The target was an Hpt domain-containing protein from Spirochaetota.

Target sequence: MMLQFWTMNNPAYPFIENLDEVLERLGGNKALLMKLLGKFGTAYRESGAELIRLLREGQREEAYRLVHSIKGVSSNLGIGALYRSAIELEQKMKSGAYDPLLPETVAFCAELDVTLKYL

Starting nanobody, numbered sequentially along the chain: QVQLQESGGGLVQPGGSLRLSCAASGRIFDFDSASWFRQAPGKEREFVAVAHVLLDDLFYADSVQGRFTVSRDDAKNTVYLQMNSLKPEDTAVYYCAIDALTPGDRPVRYWGQGTQVTVSA

Modelled complex:
């Protein structure tokens, strides 16, 4: 029953994978996790649109840095689906593919929107 | 690998100040946060403060908000904790931790060895 306490009373964080490991890194501090997720939401709320704009304007370095940042925070906070989509997009960018219509770009923006919906 | 060493601890009277330093040796590939934790005798280790690089913000435990300031100097691979208005309840071993991105899927956490802070009349 103790193991299910989190799933029964958890605020809807279905996008976080390995929640116990994320909390352990935070010293078990749930309030800190909520603050970090809140900051994620405000920091990246417009980032899907910003990424598309950067790609359309040919601002490759800025686009890469944005994806790289979101990849890192997603890993840190356990946002697994967004993290995996960021890896795939980053790999395409490293190969020279900077395209707002690329399947990996579309998938990344979709996962970001899903995550932001809960924040 | 990365090794962390804290310094700046000591004995101080209530209301006093200390500045802790945490120097990293070795190569840090990327890091996304630098944190301070503390552990008082008989208690579990607890979060104190974090300088979160990727979120570009600072976060504090409620018990230290307004009294402690975390900062970092990336050029020196050093994290600082400025502790003001110290109270006996702040007595603990203070640990720094750095979360670093690696080529792997998860951040790797490195811990320091700890430095003692004692606040006593």
């Amino acid at each position: 029953m103790m193991l299910q306490f989190w799933t029964m009373n958890n605020p809807a964080y279905p996008f976080i994978e390995n929640l116990d490991e994320v909390l352990e890194r935070l010293g078990g501090n749930k309030a800190l996790l909520m603050k970090l997720l809140g900051k994620f939401g405000t920091a990246y709320r417009e980032s899907g649109a910003e990424l598309i704009r950067l790609l359309r304007e040919g601002q490759r370095e800025e686009a890469y840095r944005l994806v790289h940042s979101i990849k890192g925070v997603s890993s840190n906070l356990g946002i697994g689906a967004l993290y995996r989509s960021a890896i795939e997009l980053e790999q395409k960018m490293k190969s020279g593919a900077y395209d707002p219509l690329l399947p990996e770009t579309v998938a990344f923006c979709a996962e970001l929107d899903v995550t932001l919906k809960y924040l | 690998q990365v090794q962390l060493q804290e310094s700046g601890g000591g004995l101080v009277q209530p209301g006093g100040s200390l500045r802790l330093s945490c120097a990293a040796s070795g190569r840090i590939f990327d890091f996304d946060s630098a944190s301070w934790f503390r552990q008082a005798p008989g208690k579990e280790r607890e979060f104190v403060a974090v300088a979160h690089v990727l979120l570009d913000d600072l976060f504090y435990a409620d018990s230290v908000q307004g009294r402690f300031t975390v900062s970092r100097d990336d050029a020196k691979n050093t994290v600082y904790l400025q502790m003001n208005s110290l109270k006996p309840e702040d007595t603990a071993v203070y640990y720094c931790a750095i979360d670093a991105l690696t080529p792997g899927d998860r951040p790797v956490r490195y811990w320091g060895q700890g430095t003692q802070v004692t606040v006593s009349a």

All structures and outcomes here were computed by a predictive model, and none has been tested experimentally.

The first round gave the nanobody lysine in place of Asp30, serine in place of Val50, phenylalanine in place of Leu54 and tyrosine in place of Leu55. Asp30 had no steady contact, and Val50 grazed the target's Leu32. In CDR2, Leu54 lay against the target's Gly72 and Val73, and Leu55 against its Leu36, Lys39, Phe40 and Val73. Predicted binding was weaker. The model could not place the variant confidently, perhaps because two rings crowded this helical surface.

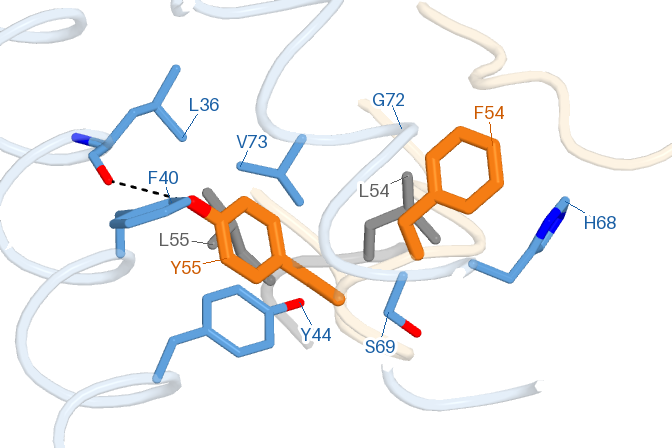
Tyrosine in place of Leu55 and phenylalanine in place of Leu54, with old side chains gray, new ones orange and target residues, including Leu36, Phe40 and Val73, blue. The close-ups each come from a single predicted structure, whose polar contacts are dashed; the description keeps to bonds found in a majority of the models.

Round two tried asparagine in place of His52 and valine in place of Leu55. His52 had touched the target's Leu36 and hydrogen-bonded to its Asn76, while Leu55 filled the patch around Phe40. The variant was predicted to bind more weakly. No reliable pose emerged, but the shorter side chains may have left a gap.

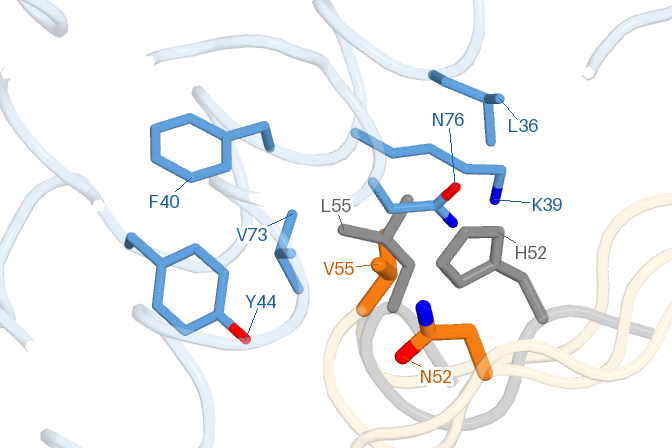
Valine in place of Leu55 and asparagine in place of His52, with the target's Leu36, Phe40 and Asn76.

Next came serine in place of Leu55 and lysine in place of Pro107, a CDR3 residue resting on the target's Ser75. Predicted binding weakened, and the pose was uncertain. Serine would offer the greasy patch little, and losing proline could have loosened the loop.

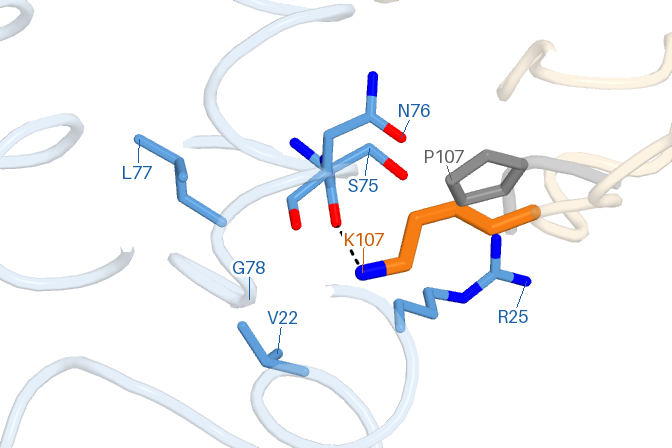
Lysine in place of Pro107, near the target's Ser75 and Asn76.

Round four put asparagine in place of Asp57, which formed a salt bridge with the target's Lys39, and glycine in place of Asp99, which brushed its Arg25 and Asn76. This design was expected to bind more weakly. Its position was unresolved, though removing two negative charges near positive target residues was a plausible cause.

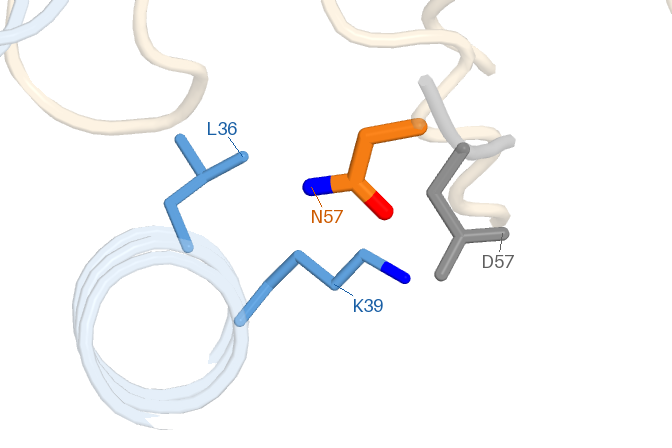
Asparagine in place of Asp57, laid onto the earlier pose beside the target's Leu36 and Lys39.

Round five combined valine in place of Leu55 with phenylalanine in place of Asp105, serine in place of Pro107 and asparagine in place of Arg109. Asp105 had made backbone hydrogen bonds with the target's Ser75 and Tyr83, Pro107 touched Ser75, and Arg109 bonded to the backbone of Arg25. The prediction was for weaker binding. With two loops altered and no trustworthy pose, the cause could not be located.

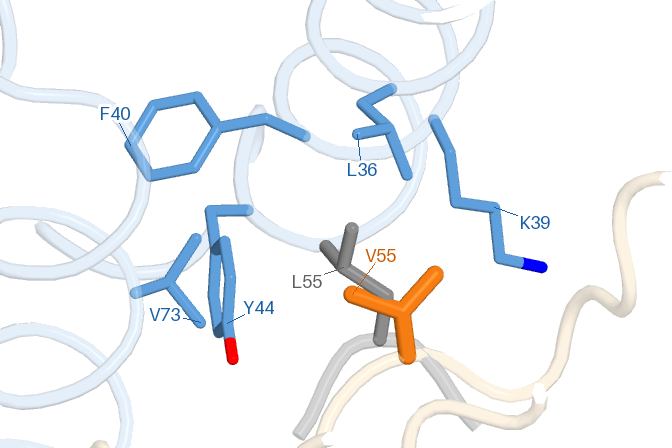
Valine in place of Leu55, laid onto the earlier pose among the target's Leu36, Phe40 and Val73.

Round six used histidine in place of Leu54 and tryptophan in place of Leu55, the leucines that covered the target's Val73 and its surroundings. Binding was predicted to be weaker, with no dependable pose. As in round one, paired rings may have been too bulky, and the starting nanobody remained the best design so far.

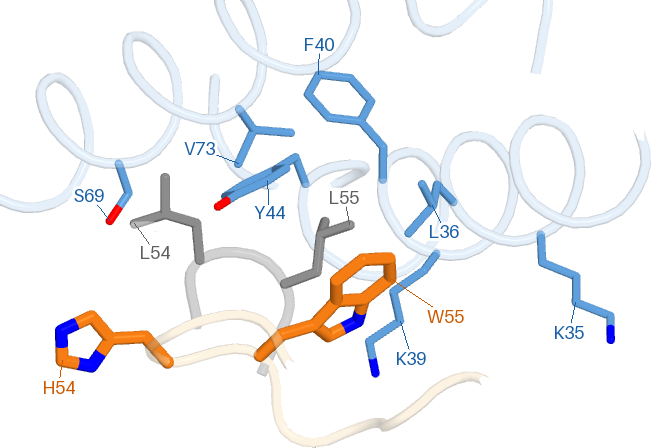
Tryptophan in place of Leu55 and histidine in place of Leu54, laid onto the earlier pose near the target's Phe40, Tyr44 and Val73.

Round seven introduced leucine in place of Asp32, glycine in place of Leu54, glutamate in place of Asp99 and glutamine in place of Arg109. Both aspartates had grazed the target's Asn76, and Asp99 also its Arg25. Leu54 sat on the target's Gly72 and Val73, and Arg109 held Arg25. This variant was predicted to bind far more tightly, and all four replacements were carried forward.

The binder's new Leu32 covered the target's Gly72, and the backbone of Gly54 hydrogen-bonded to Tyr44. Glu99 reached Arg25 with a salt bridge and Asn76 with a hydrogen bond, while Gln109 preserved the bond to Arg25 without pairing like charges. Elsewhere, the binder's Asp30 engaged the target's His68 and Asp105 its Lys71, although CDR3 lost its contacts with Ser75 and Glu21. Closer fit and better charge matching probably both helped, but no replacement was tested alone.

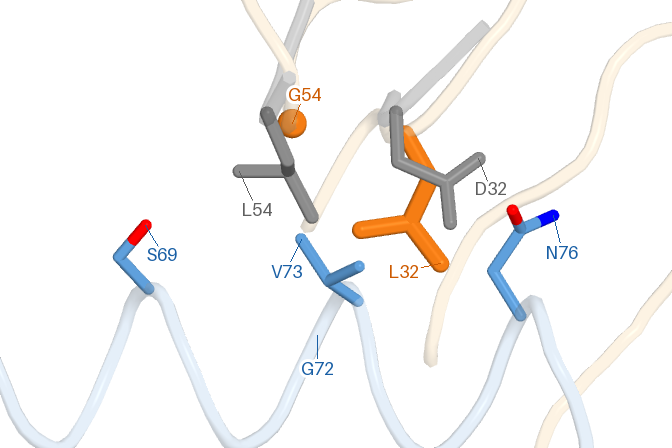
Glycine in place of Leu54 and leucine in place of Asp32, facing the target's Ser69, Gly72, Val73 and Asn76.

Round eight brought proline in place of Phe29, leucine in place of Glu99, arginine in place of Asp105 and tyrosine in place of Val108. Phe29 and Val108 had no steady contacts, whereas Glu99 paired with the target's Arg25, and Asp105 with its Lys71, close to Glu90. Predicted binding was much weaker. The model found no convincing pose, and losing both salt bridges could have been responsible.

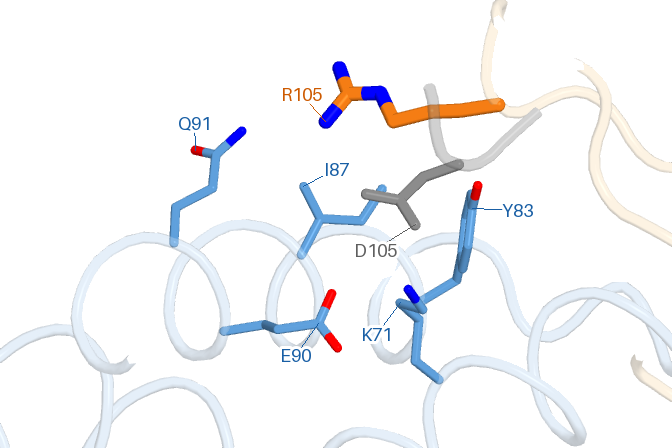
Arginine in place of Asp105, near the target's Lys71, Tyr83, Ile87 and Glu90.

In round nine, CDR2 received methionine in place of Val50, which had no steady contact, and valine in place of His52, which hydrogen-bonded to the target's Asn76. Predicted binding was stronger, making this the best design so far. Met50 reached the target's Leu26 and Leu36, while Val52 made only glancing contacts. The binder's Ser33 and Leu32 now met Asn76, and Glu99 let go of both Asn76 and Arg25. A long, flexible hydrophobic side chain likely suited the target's leucines, though the smaller Val52 may also have contributed by making room.

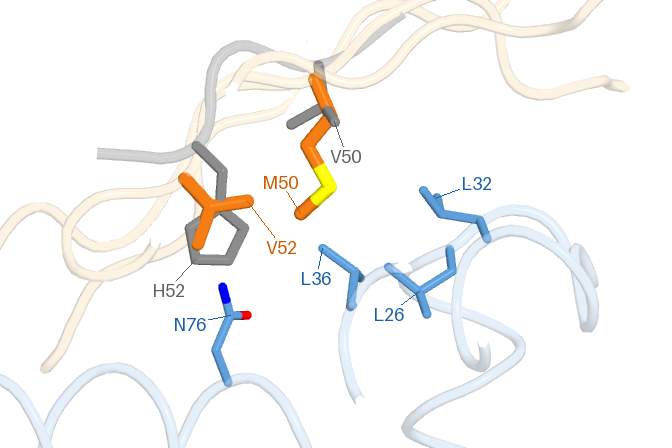
Valine in place of His52 and methionine in place of Val50, with the target's Leu26, Leu32, Leu36 and Asn76.

Round ten tested lysine in place of the binder's Leu32, which lay on the target's Gly72 and Asn76, and threonine in place of Leu55, still seated by Phe40. The design was predicted to bind much more weakly. It could not be placed reliably, and polar groups at two packing positions were a likely reason.

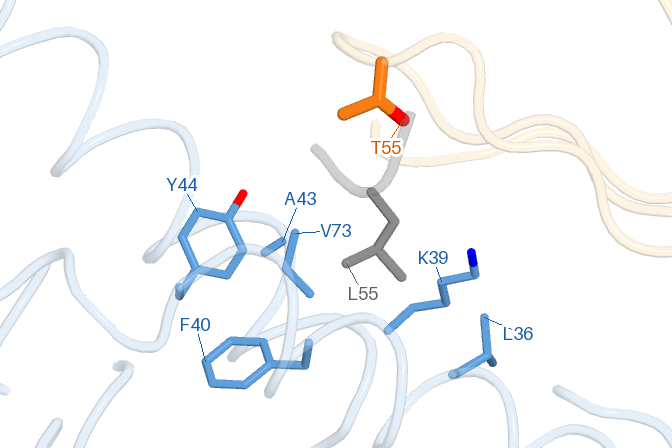
Threonine in place of Leu55, laid onto the earlier pose near the target's Leu36, Phe40 and Val73.

Round eleven had phenylalanine in place of Leu55 and leucine in place of Phe59. Both old residues touched the target's Leu36 and Lys39, and Phe59 also spanned its Leu32 and Lys35. Predicted binding came out weaker. Both positions kept their partners, and Phe55 added the target's Ala43, but the bond from Gly54 to Tyr44 disappeared. The ring may have shifted the loop, or Leu59 may have covered its patch less fully.

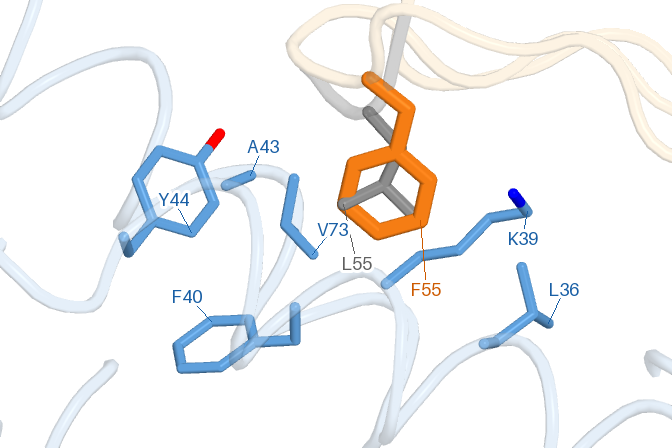
Phenylalanine in place of Leu55, among the target's Leu36, Lys39, Phe40, Ala43 and Val73.

Round twelve placed threonine in place of Ser33, which bonded to the target's Asn76, and arginine in place of Asp57, the partner of its Lys39. Much weaker binding was predicted. No pose was credible, but arginine would be expected to turn the attraction to Lys39 into repulsion.

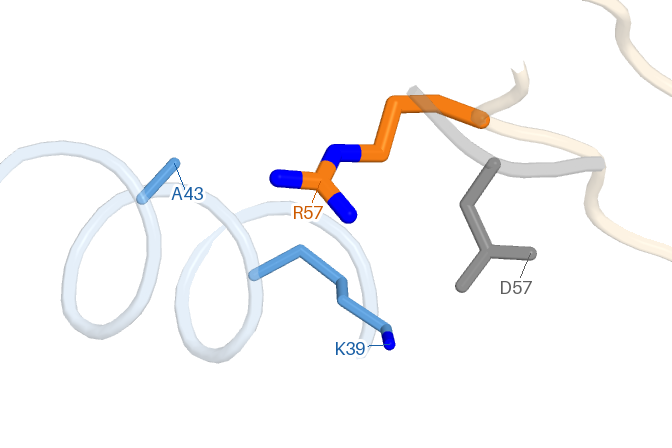
Arginine in place of Asp57, laid onto the earlier pose beside the target's Lys39 and Ala43.

Round thirteen gave the binder alanine in place of Leu32, arginine in place of Ser33, serine in place of Phe59 and tyrosine in place of Gln109. The first two had met the target's Asn76, Phe59 covered the helix around its Leu36, and Gln109 held Arg25. Predicted binding was far weaker, and the pose was undetermined. Shrinking two hydrophobic side chains probably cost packing, and arginine may not have fitted where serine had.

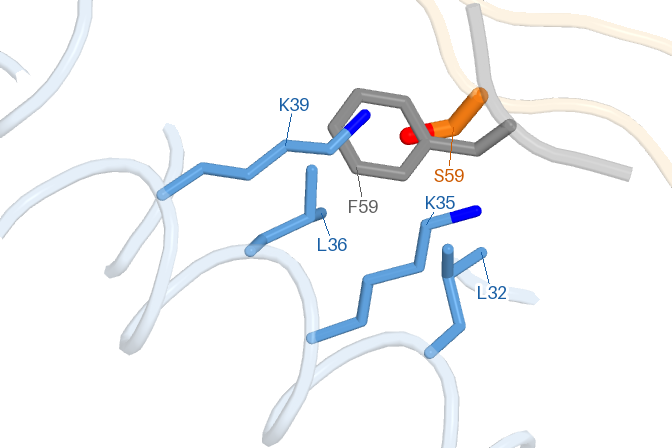
Serine in place of Phe59, facing the target's Leu32, Lys35, Leu36 and Lys39.

Round fourteen paired tyrosine in place of Leu55, on the patch around the target's Phe40, with threonine in place of Asp105, which engaged its Lys71, Tyr83 and Ile87. This variant was expected to bind far more weakly. Tyr55 added hydrogen bonds to the target backbone at Leu36 and Phe40, and Glu99 regained Arg25 and Asn76. However, Thr105 merely skimmed Tyr83, and the binder's Asp30 and Ser33 lost their hydrogen bonds. Those losses apparently outweighed the gains.

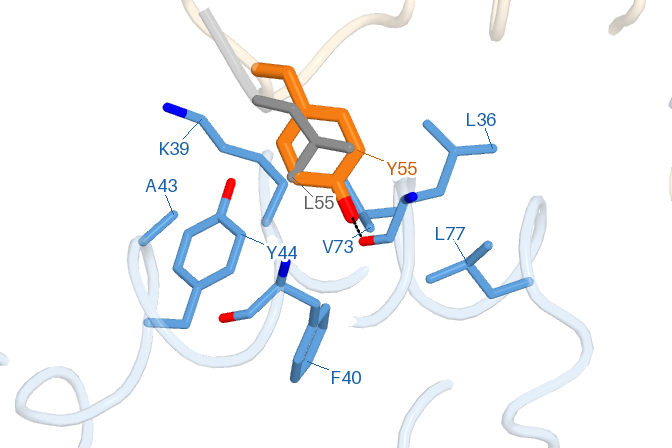
Tyrosine in place of Leu55, among the target's Leu36, Lys39, Phe40, Tyr44 and Val73.

Round fifteen again used tyrosine in place of Leu55, now with glutamate in place of Asp57, the residue paired with the target's Lys39. Predicted binding was weaker. Glu57 kept the salt bridge, Tyr55 bonded to the backbone of the target's Leu36, and Glu99 again recovered its partners, but Ser33 lost Asn76. That loss in both rounds suggested that tyrosine shifted the binder. The milder decline here was also consistent with Asp105 being valuable.

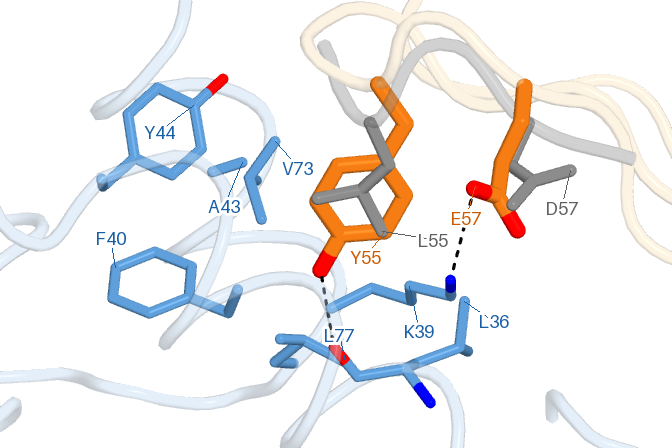
Tyrosine in place of Leu55 and glutamate in place of Asp57, near the target's Leu36, Lys39 and Tyr44.

Round sixteen rewrote CDR2 with lysine in place of Val53, leucine in place of Gly54, isoleucine in place of Leu55 and glycine in place of Asp57. Val53 had grazed the target's Val73, Gly54 bonded to Tyr44, Leu55 lay by Phe40, and Asp57 paired with Lys39. The result was much weaker predicted binding. Lys53 found no steady partner, and Leu54 kept the backbone bond while adding packing. Ile55 touched the target's Ala43 and Tyr44 but no longer Leu36 or Phe40, and Gly57 gave up the salt bridge, which together could explain the decline.

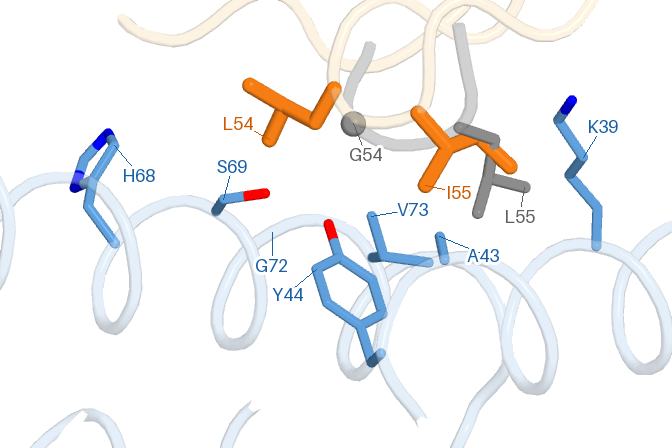
Isoleucine in place of Leu55 and leucine in place of Gly54, with the target's Lys39, Tyr44, Gly72 and Val73.

Round seventeen tried proline in place of Phe31 and threonine in place of Leu58, neither of which had steadily touched the target. The design was predicted to bind more tightly, and both replacements were kept. Neither new residue made steady contact either. Gly54 gained a backbone bond to the target's Ser69 and Tyr60 one to Lys35, while Leu55 traded Phe40 for Tyr44 and Gln109 lost its bond to Arg25. The effect seemed indirect, perhaps through loop shape, and the contacts did not settle it.

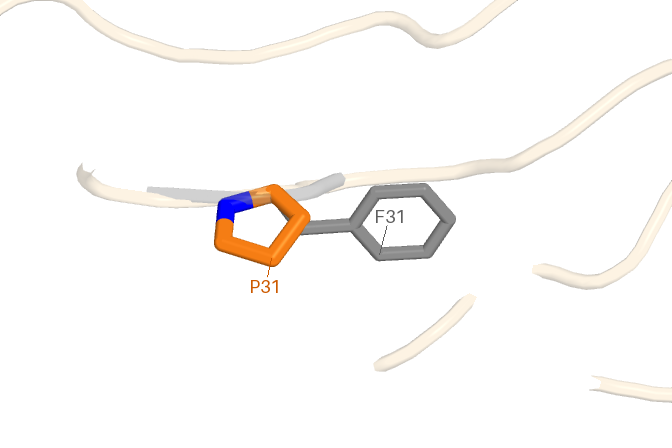
Proline in place of Phe31, with no target residue close enough to be drawn.

The best design overall combined the replacements of rounds seven, nine and seventeen. It had a confidently modelled interface and was predicted to bind far more tightly than the starting nanobody.

Its sequence: QVQLQESGGGLVQPGGSLRLSCAASGRIFDPLSASWFRQAPGKEREFVAMAVVGLDDTFYADSVQGRFTVSRDDAKNTVYLQMNSLKPEDTAVYYCAIEALTPGDRPVQYWGQGTQVTVSA

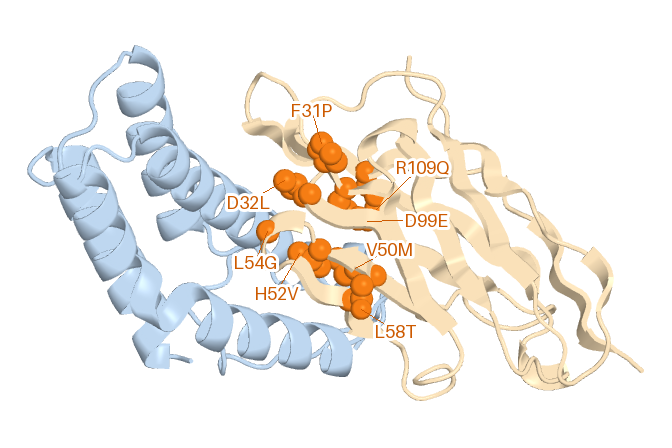
The whole final complex, with the target pale blue, the binder pale orange and side chains that differ from the start as orange spheres.

On this target, the predictions favored a hydrophobic center. The binder's Met50 and Phe59, with framework Phe37 and Phe47, covered the target's Leu26, Leu32 and Leu36. Leucine at binder position 55 lay against the target's Lys39, Tyr44 and Val73, and leucine at 32 against Gly72 and Asn76. Glycine at 54 accompanied backbone bonds to Tyr44 and Ser69.

Around that center, the predictions favored acidic side chains facing the target's lysines: Asp57 for Lys39, Asp62 for Lys35 and Asp105 for Lys71, despite the nearby Glu90. The binder's Ser33 and Asp30 supplied hydrogen bonds to the target's Asn76 and His68, and Leu101 rested on its Tyr83.

The predictions disfavored designs that removed or reversed the charge at binder positions 57 or 105, shrank Phe59, or exchanged Leu55 for anything else tried, whether aromatic, polar or beta-branched. Since replacements always came in groups, these preferences were inferred from recurring patterns, and none was established for a single residue alone.